# Fitting a nanobody to a RelE/ParE family toxin

How can a binder cover greasy side chains without leaving their polar neighbours buried and unpaired? This site on a bacterial type II toxin-antitoxin system RelE/ParE family toxin poses that problem, mixing leucines, proline and tyrosine with threonines and charged residues.

The target: MFRCTEIGTIGCQGRDCVTGKIVRVLFYRTANGREPVKEWLLSLSKDDRSLIGTDLKTVEYGWPLGMPLVRGFSGKANSDLWEVRSDLSGGRIARVIFTMFRGDMVLLNGFIKKTQRTPDQELKKARDRKKDLV

The starting nanobody: QVQLVESGGGLVQVGGSLRLSCVVSGSIPSHYNMGWYRQAPGKRREMVADIMGRGRKLYAGSVKGRFTISRDNAKKTSYLQMNNVKPEDTGVYYCRLISGDLYWGQGTQVTVSS

Modelled complex:
Amino acid sequence: MFRCTEIGTIGCQGRDCVTGKIVRVLFYRTANGREPVKEWLLSLSKDDRSLIGTDLKTVEYGWPLGMPLVRGFSGKANSDLWEVRSDLSGGRIARVIFTMFRGDMVLLNGFIKKTQRTPDQELKKARDRKKDLV
Amino acid sequence: QVQLVESGGGLVQVGGSLRLSCVVSGSIPSHYNMGWYRQAPGKRREMVADIMGRGRKLYAGSVKGRFTISRDNAKKTSYLQMNNVKPEDTGVYYCRLISGDLYWGQGTQVTVSS
Repeated sequence: MFRCTEIGTIGCQGRDCVTGKIVRVLFYRTANGREPVKEWLLSLSKDDRSLIGTDLKTVEYGWPLGMPLVRGFSGKANSDLWEVRSDLSGGRIARVIFTMFRGDMVLLNGFIKKTQRTPDQELKKARDRKKDLV
Repeated sequence: QVQLVESGGGLVQVGGSLRLSCVVSGSIPSHYNMGWYRQAPGKRREMVADIMGRGRKLYAGSVKGRFTISRDNAKKTSYLQMNNVKPEDTGVYYCRLISGDLYWGQGTQVTVSS
């Protein structure tokens, strides 16, 4: 059995340990204590939630990553925003928009669409929530 | 108990080819992502390639166009085809699986000789 036993760097040193989780995944929380992305995930079918969760965990352990799994957005207003893109059944694509905040991956918004383009309203929602993190 | 077993490593000449395999044993959920990471002496482990459960593939820039990741879900196996290898490809290659939990293989050595 292979294990990691050291601390300090992002990963294991000197024992062929693999790099562990580099960042934490956190849910955005409103002033009222609600976590909209968590609630959205729990509203999904078990199959959809499992696919999205597996991809989120893949990003969590492998960050930074790029297309086709993770995409950034153009424009100054969207700096520091990314989305995880998960293929679901029926040609649907789940998108989870996140930012990096104090070294953690904060999930800001989630939605499922068949289209490739992220709707402006979903991106605006993520921008507004990002501002709340200060 | 989930175990990942890598095979196919060894010595390969610059410009040559090598195929790595990773077989998953044990019981895992139906949705899982597989990948290959590598570590050279004195360096951090780095992503080489990932393949999602529904077939999307990711590659490190340093291997794109030379390496191909694939998977055979019936055999619970991932493959890394390494073509046109370079000295900087030398290292221990680790299979990684994510399915709720994270699993790593023990690694297989790849050595590129000039």

All structures and binding effects here come from computation, not measurement. Residues are numbered sequentially along each chain, not by an antibody scheme. Each trial mutates the running best nanobody and is judged against it.

## CDR3 and CDR2 at the target's helices and loops

Suppose someone swaps in I98F. Is that an upgrade for binding?

Prediction: No, a large downgrade. Binder Ile98, in CDR3, rests against target Lys57, Thr58 and Tyr61, whereas the variant has no reliable placement. A ring may be too bulky here.

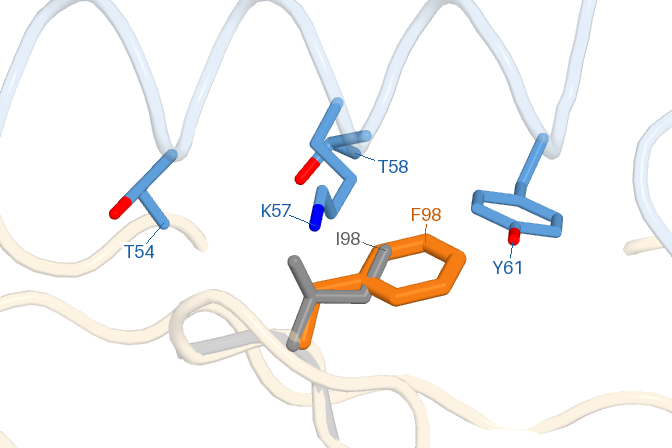
I98F overlaid on the earlier pose, with the old side chain gray, the new one orange, and target Thr54, Lys57, Thr58 and Tyr61 blue. The close-ups each come from a single predicted structure, whose polar contacts are dashed; the text counts only contacts that most of the models share.

Tighter or looser binding after L58Y?

Prediction: Much looser. Binder Leu58, in CDR2, covers target Leu65, Pro68 and Leu69. Tyrosine loses Leu65, the nanobody shifts, and binder Arg56 loses its hydrogen bonds to the target backbone. This nonpolar patch seems to suit the smaller leucine.

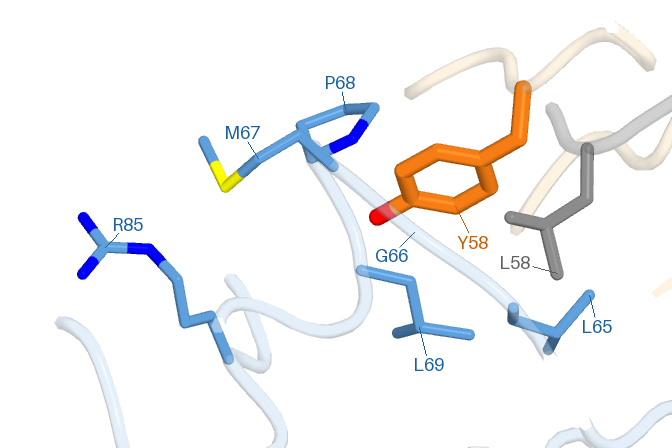
L58Y with target Leu65, Pro68, Leu69 and Arg85.

Would I98V make the binder better?

Prediction: Probably not; it looks unchanged. The pose shifts, and valine keeps target Lys57 and Thr58 while trading Tyr61 for Thr54. A smaller branched side chain appears tolerable, but the running best keeps isoleucine.

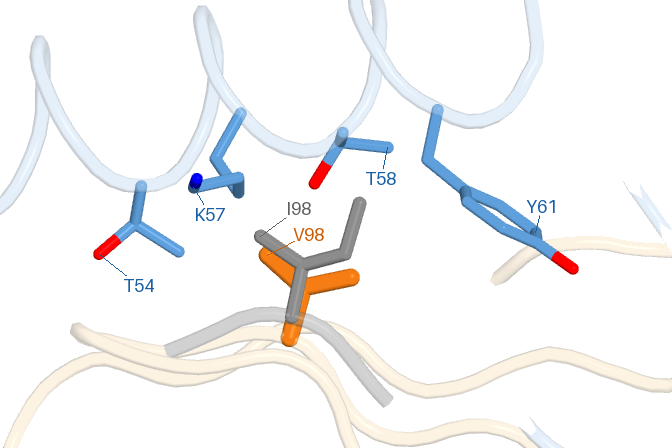
I98V with target Thr54, Lys57, Thr58 and Tyr61.

Suppose R54N and L102F go in together. Is that an upgrade?

Prediction: No, a steep downgrade. Beforehand, binder Arg54 in CDR2 lies against target Leu51 and Asp87, and binder Leu102 in CDR3 meets target Tyr61. The variant finds no convincing pose, and neither mutation can be blamed alone.

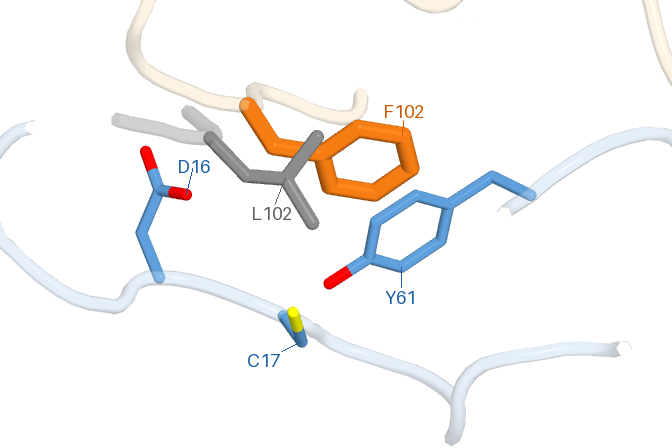
L102F with target Asp16, Cys17 and Tyr61.

Tighter or looser after R54Y, R56F and L102W?

Prediction: Far looser. Three aromatic side chains replace contacting residues, and the pose becomes uncertain. One plausible cost is binder Arg56 in CDR2: phenylalanine cannot reproduce its salt bridge to target Asp87 or its hydrogen bonds to the target backbone.

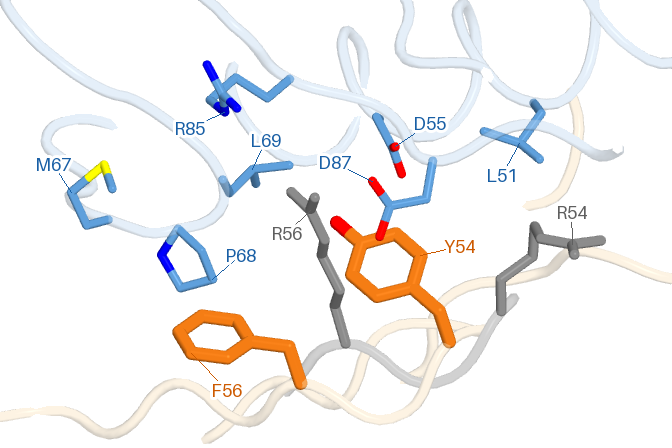
R56F and R54Y with target Leu51, Pro68, Arg85 and Asp87.

## CDR1 and the other binding loops

Would Y32R make the binder better?

Prediction: Probably not; it looks about the same and is not kept. Binder Tyr32, in CDR1, only grazes target Thr54, and arginine finds no lasting partner. The pose shifts, but this side chain seems to contribute little.

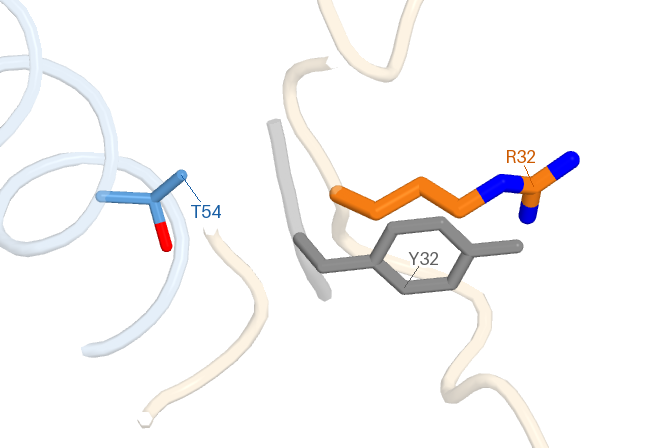
Y32R with target Thr54.

Suppose someone swaps in N33L, L58Y and D101P. Is that an upgrade?

Prediction: No, a large downgrade. Binder Asn33, in CDR1, hydrogen-bonds to target Asp55 and Thr58, which a leucine side chain cannot do. L58Y already scores poorly alone, and proline may constrain CDR3 where binder Asp101 brushes target Lys57. No dependable pose emerges to separate these possibilities.

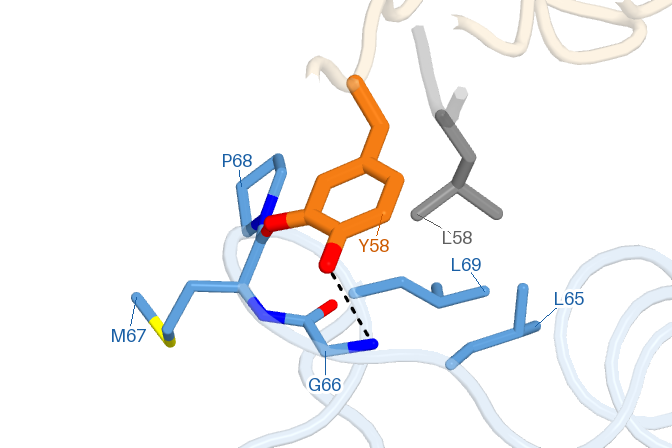
L58Y with target Leu65, Pro68 and Leu69.

Tighter or looser after H31F and M52L?

Prediction: Tighter, and this becomes the running best. In CDR1, binder His31 meets target Asp47 and Leu51, while phenylalanine meets Leu51 and Thr54. In CDR2, leucine keeps methionine's contact with target Leu69. The nanobody shifts, bringing its Tyr37 against target Gly62 and its Met47 against target Leu65. Better nonpolar packing may explain the gain, though the credit cannot be divided.

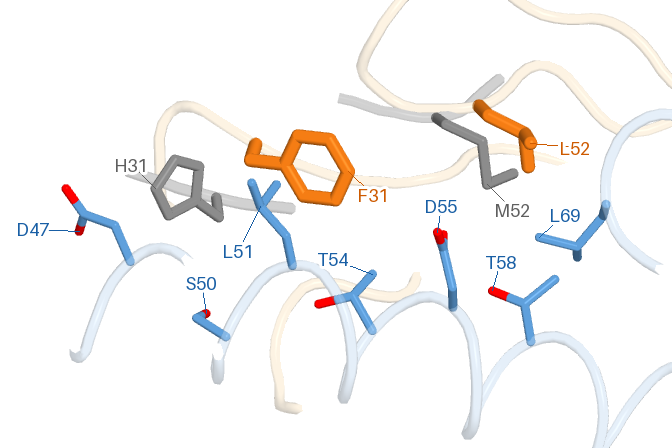
H31F and M52L with target Asp47, Leu51, Thr54 and Leu69.

## Around target Tyr61 and Leu51

Would L102I make the binder better?

Prediction: Probably, yes, and it is carried forward. Both isomers touch target Tyr61, but the binder's framework gains hydrogen bonds: Tyr37 to the backbone of target Tyr61 and Gly62, and Gln39 to that of target Cys12. Branching nearer the main chain may let the framework seat better.

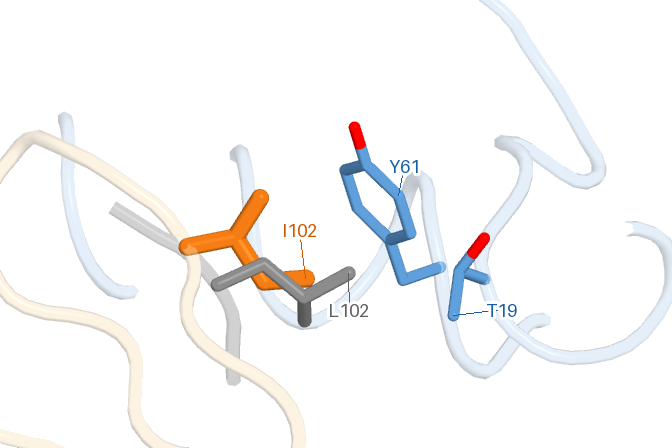
L102I with target Thr19 and Tyr61.

Suppose R54L, R96H and D101Q go in together. Is that an upgrade?

Prediction: Yes, an upgrade, and all three join the running best. Binder Arg54 by now touches only target Asp87, while leucine also reaches Leu51 and Leu88, a plausible hydrophobic gain. In the binder's CDR3, His96 loses arginine's faint contact with target Thr58, and Gln101 skims target Lys57 as aspartate does. Framework contacts also rearrange, so no single cause is established.

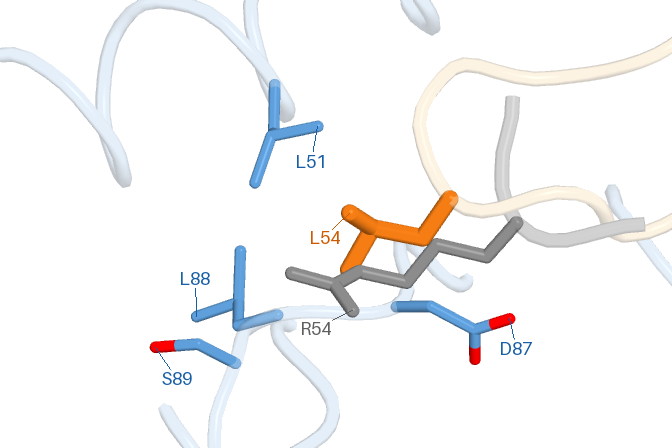
R54L with target Leu51, Asp87, Leu88 and Ser89.

## The target helix around Thr54 and Thr58

Tighter or looser after I98Y?

Prediction: Much looser. Binder Ile98 now sits against target Thr54, Lys57 and Thr58. Tyrosine loses Thr58, and binder Gln39 lets go of target Cys12 and Gln13. As with phenylalanine, the ring seems too large.

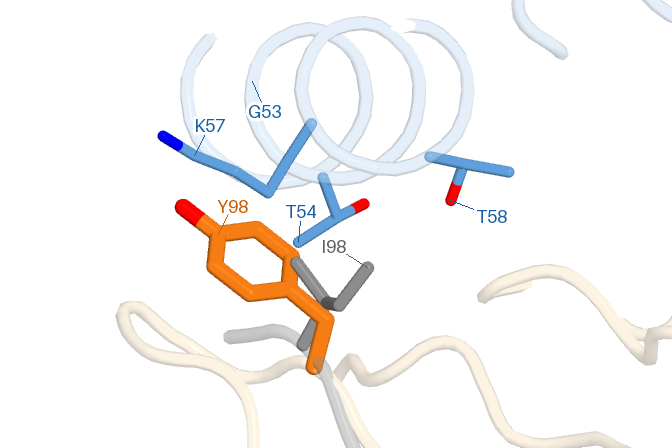
I98Y with target Gly53, Thr54, Lys57 and Thr58.

Would N33L alone make the binder better?

Prediction: Probably not; it looks far worse. Leucine touches target Thr58 but gives up asparagine's contact with Thr54 and hydrogen bonds to Asp55 and Thr58. The side chains are similar in size, so lost polar pairing is the likely cause.

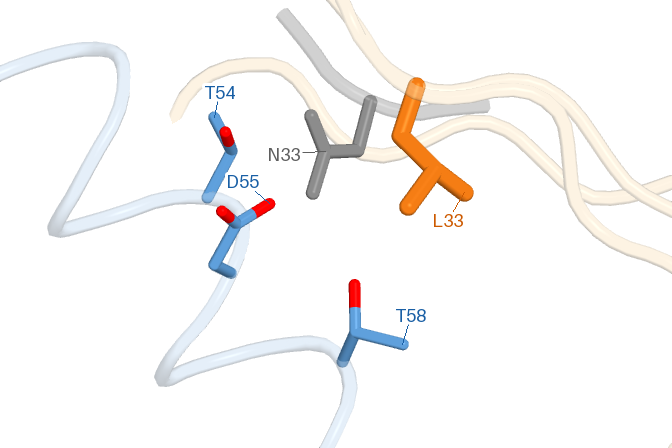
N33L with target Thr54, Asp55 and Thr58.

Suppose someone swaps in S99N. Is that an upgrade?

Prediction: No, more of a wash, so serine stays. Binder Ser99, in CDR3, hardly reaches target Thr54, whereas asparagine hydrogen-bonds to it through its own backbone. Binder Arg56 also gains a bond to the backbone of target Pro68. The contacts do not explain why no benefit follows.

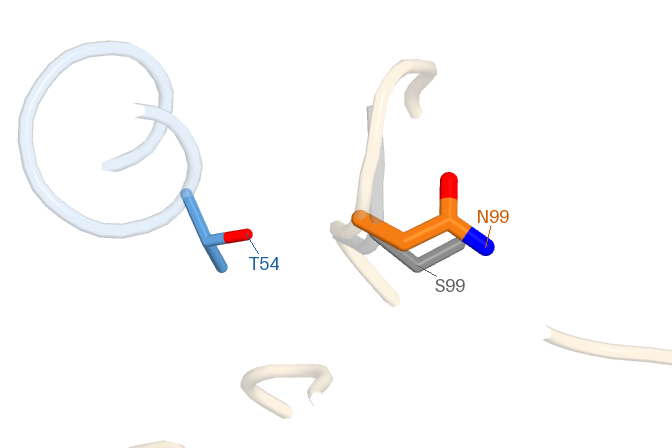
S99N with target Thr54.

Tighter or looser after N33L, G100P and I102L?

Prediction: Far looser, with no trustworthy pose. This removes binder Asn33's polar group and reverses the favorable change beside target Tyr61. Proline may also strain CDR3 where flexible binder Gly100 grazes target Lys57, but its share is unknown.

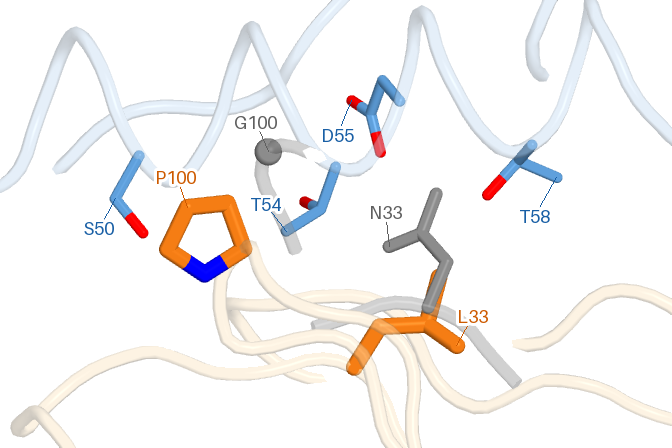
N33L and G100P with target Ser50, Thr54, Asp55 and Thr58.

Would L52F, R56F and S99Y make the binder better?

Prediction: Probably not; it looks much worse. Binder Leu52 lightly touches target Asp55 and Leu69, and binder Ser99 brushes target Thr54, so rings might crowd either spot. R56F also removes the charge that pairs with target Asp87. The variant cannot be placed reliably, leaving the cause open.

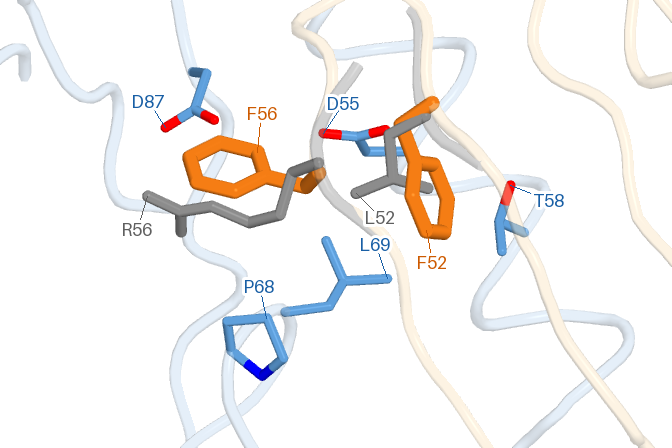
R56F and L52F overlaid on the earlier pose, with target Asp55, Pro68, Leu69 and Asp87.

Suppose N33Y and I98D go in together. Is that an upgrade?

Prediction: No, a severe downgrade, with no clear pose. A bulky ring replaces the small amide bonded to target Asp55 and Thr58, and a charge replaces the hydrocarbon against target Thr54, Lys57 and Thr58. Either crowding or charge burial could be responsible.

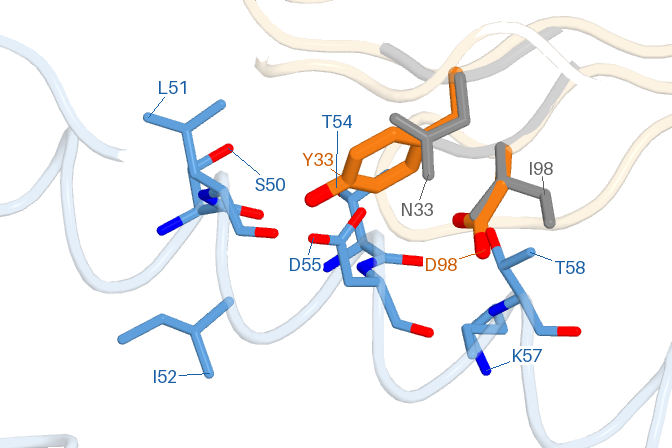
N33Y and I98D overlaid on the earlier pose, with target Thr54, Asp55, Lys57 and Thr58.

## The whole interface

The overall best carries H31F, M52L, R54L, R96H, D101Q and L102I. It is predicted to bind far better than the start, with a confidently modelled interface.

Its sequence: QVQLVESGGGLVQVGGSLRLSCVVSGSIPSFYNMGWYRQAPGKRREMVADILGLGRKLYAGSVKGRFTISRDNAKKTSYLQMNNVKPEDTGVYYCHLISGQIYWGQGTQVTVSS

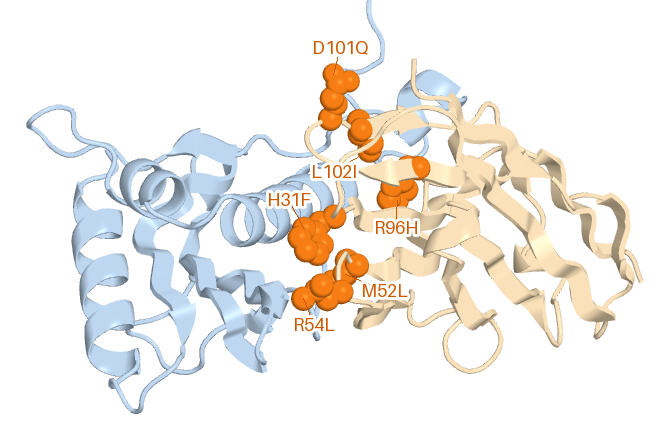
The final complex, with the target pale blue, the binder pale orange and side chains that differ from the start as orange spheres.

What does this target want? The predictions favor a small polar side chain at binder position 33, where asparagine pairs with target Asp55 and Thr58. Around it they favor aliphatic residues: isoleucine or valine at 98 against the same helix, isoleucine at 102 beside target Tyr61, and leucine at 58 over target Pro68 and Leu69.

Binder Phe31 and Leu54 cover target Leu51, and binder Arg56 pairs with target Asp87, though support for these choices comes only from combined mutations. The binder's framework also carries much of the modelled interface, with Tyr37, Gln39, Arg45 and Trp104 hydrogen-bonding to the target backbone; no trial varies them.

The predictions argue against aromatic rings at binder position 98, tyrosine at 58, losing the hydrogen bonds at 33 and, less certainly, removing the positive charge at 56.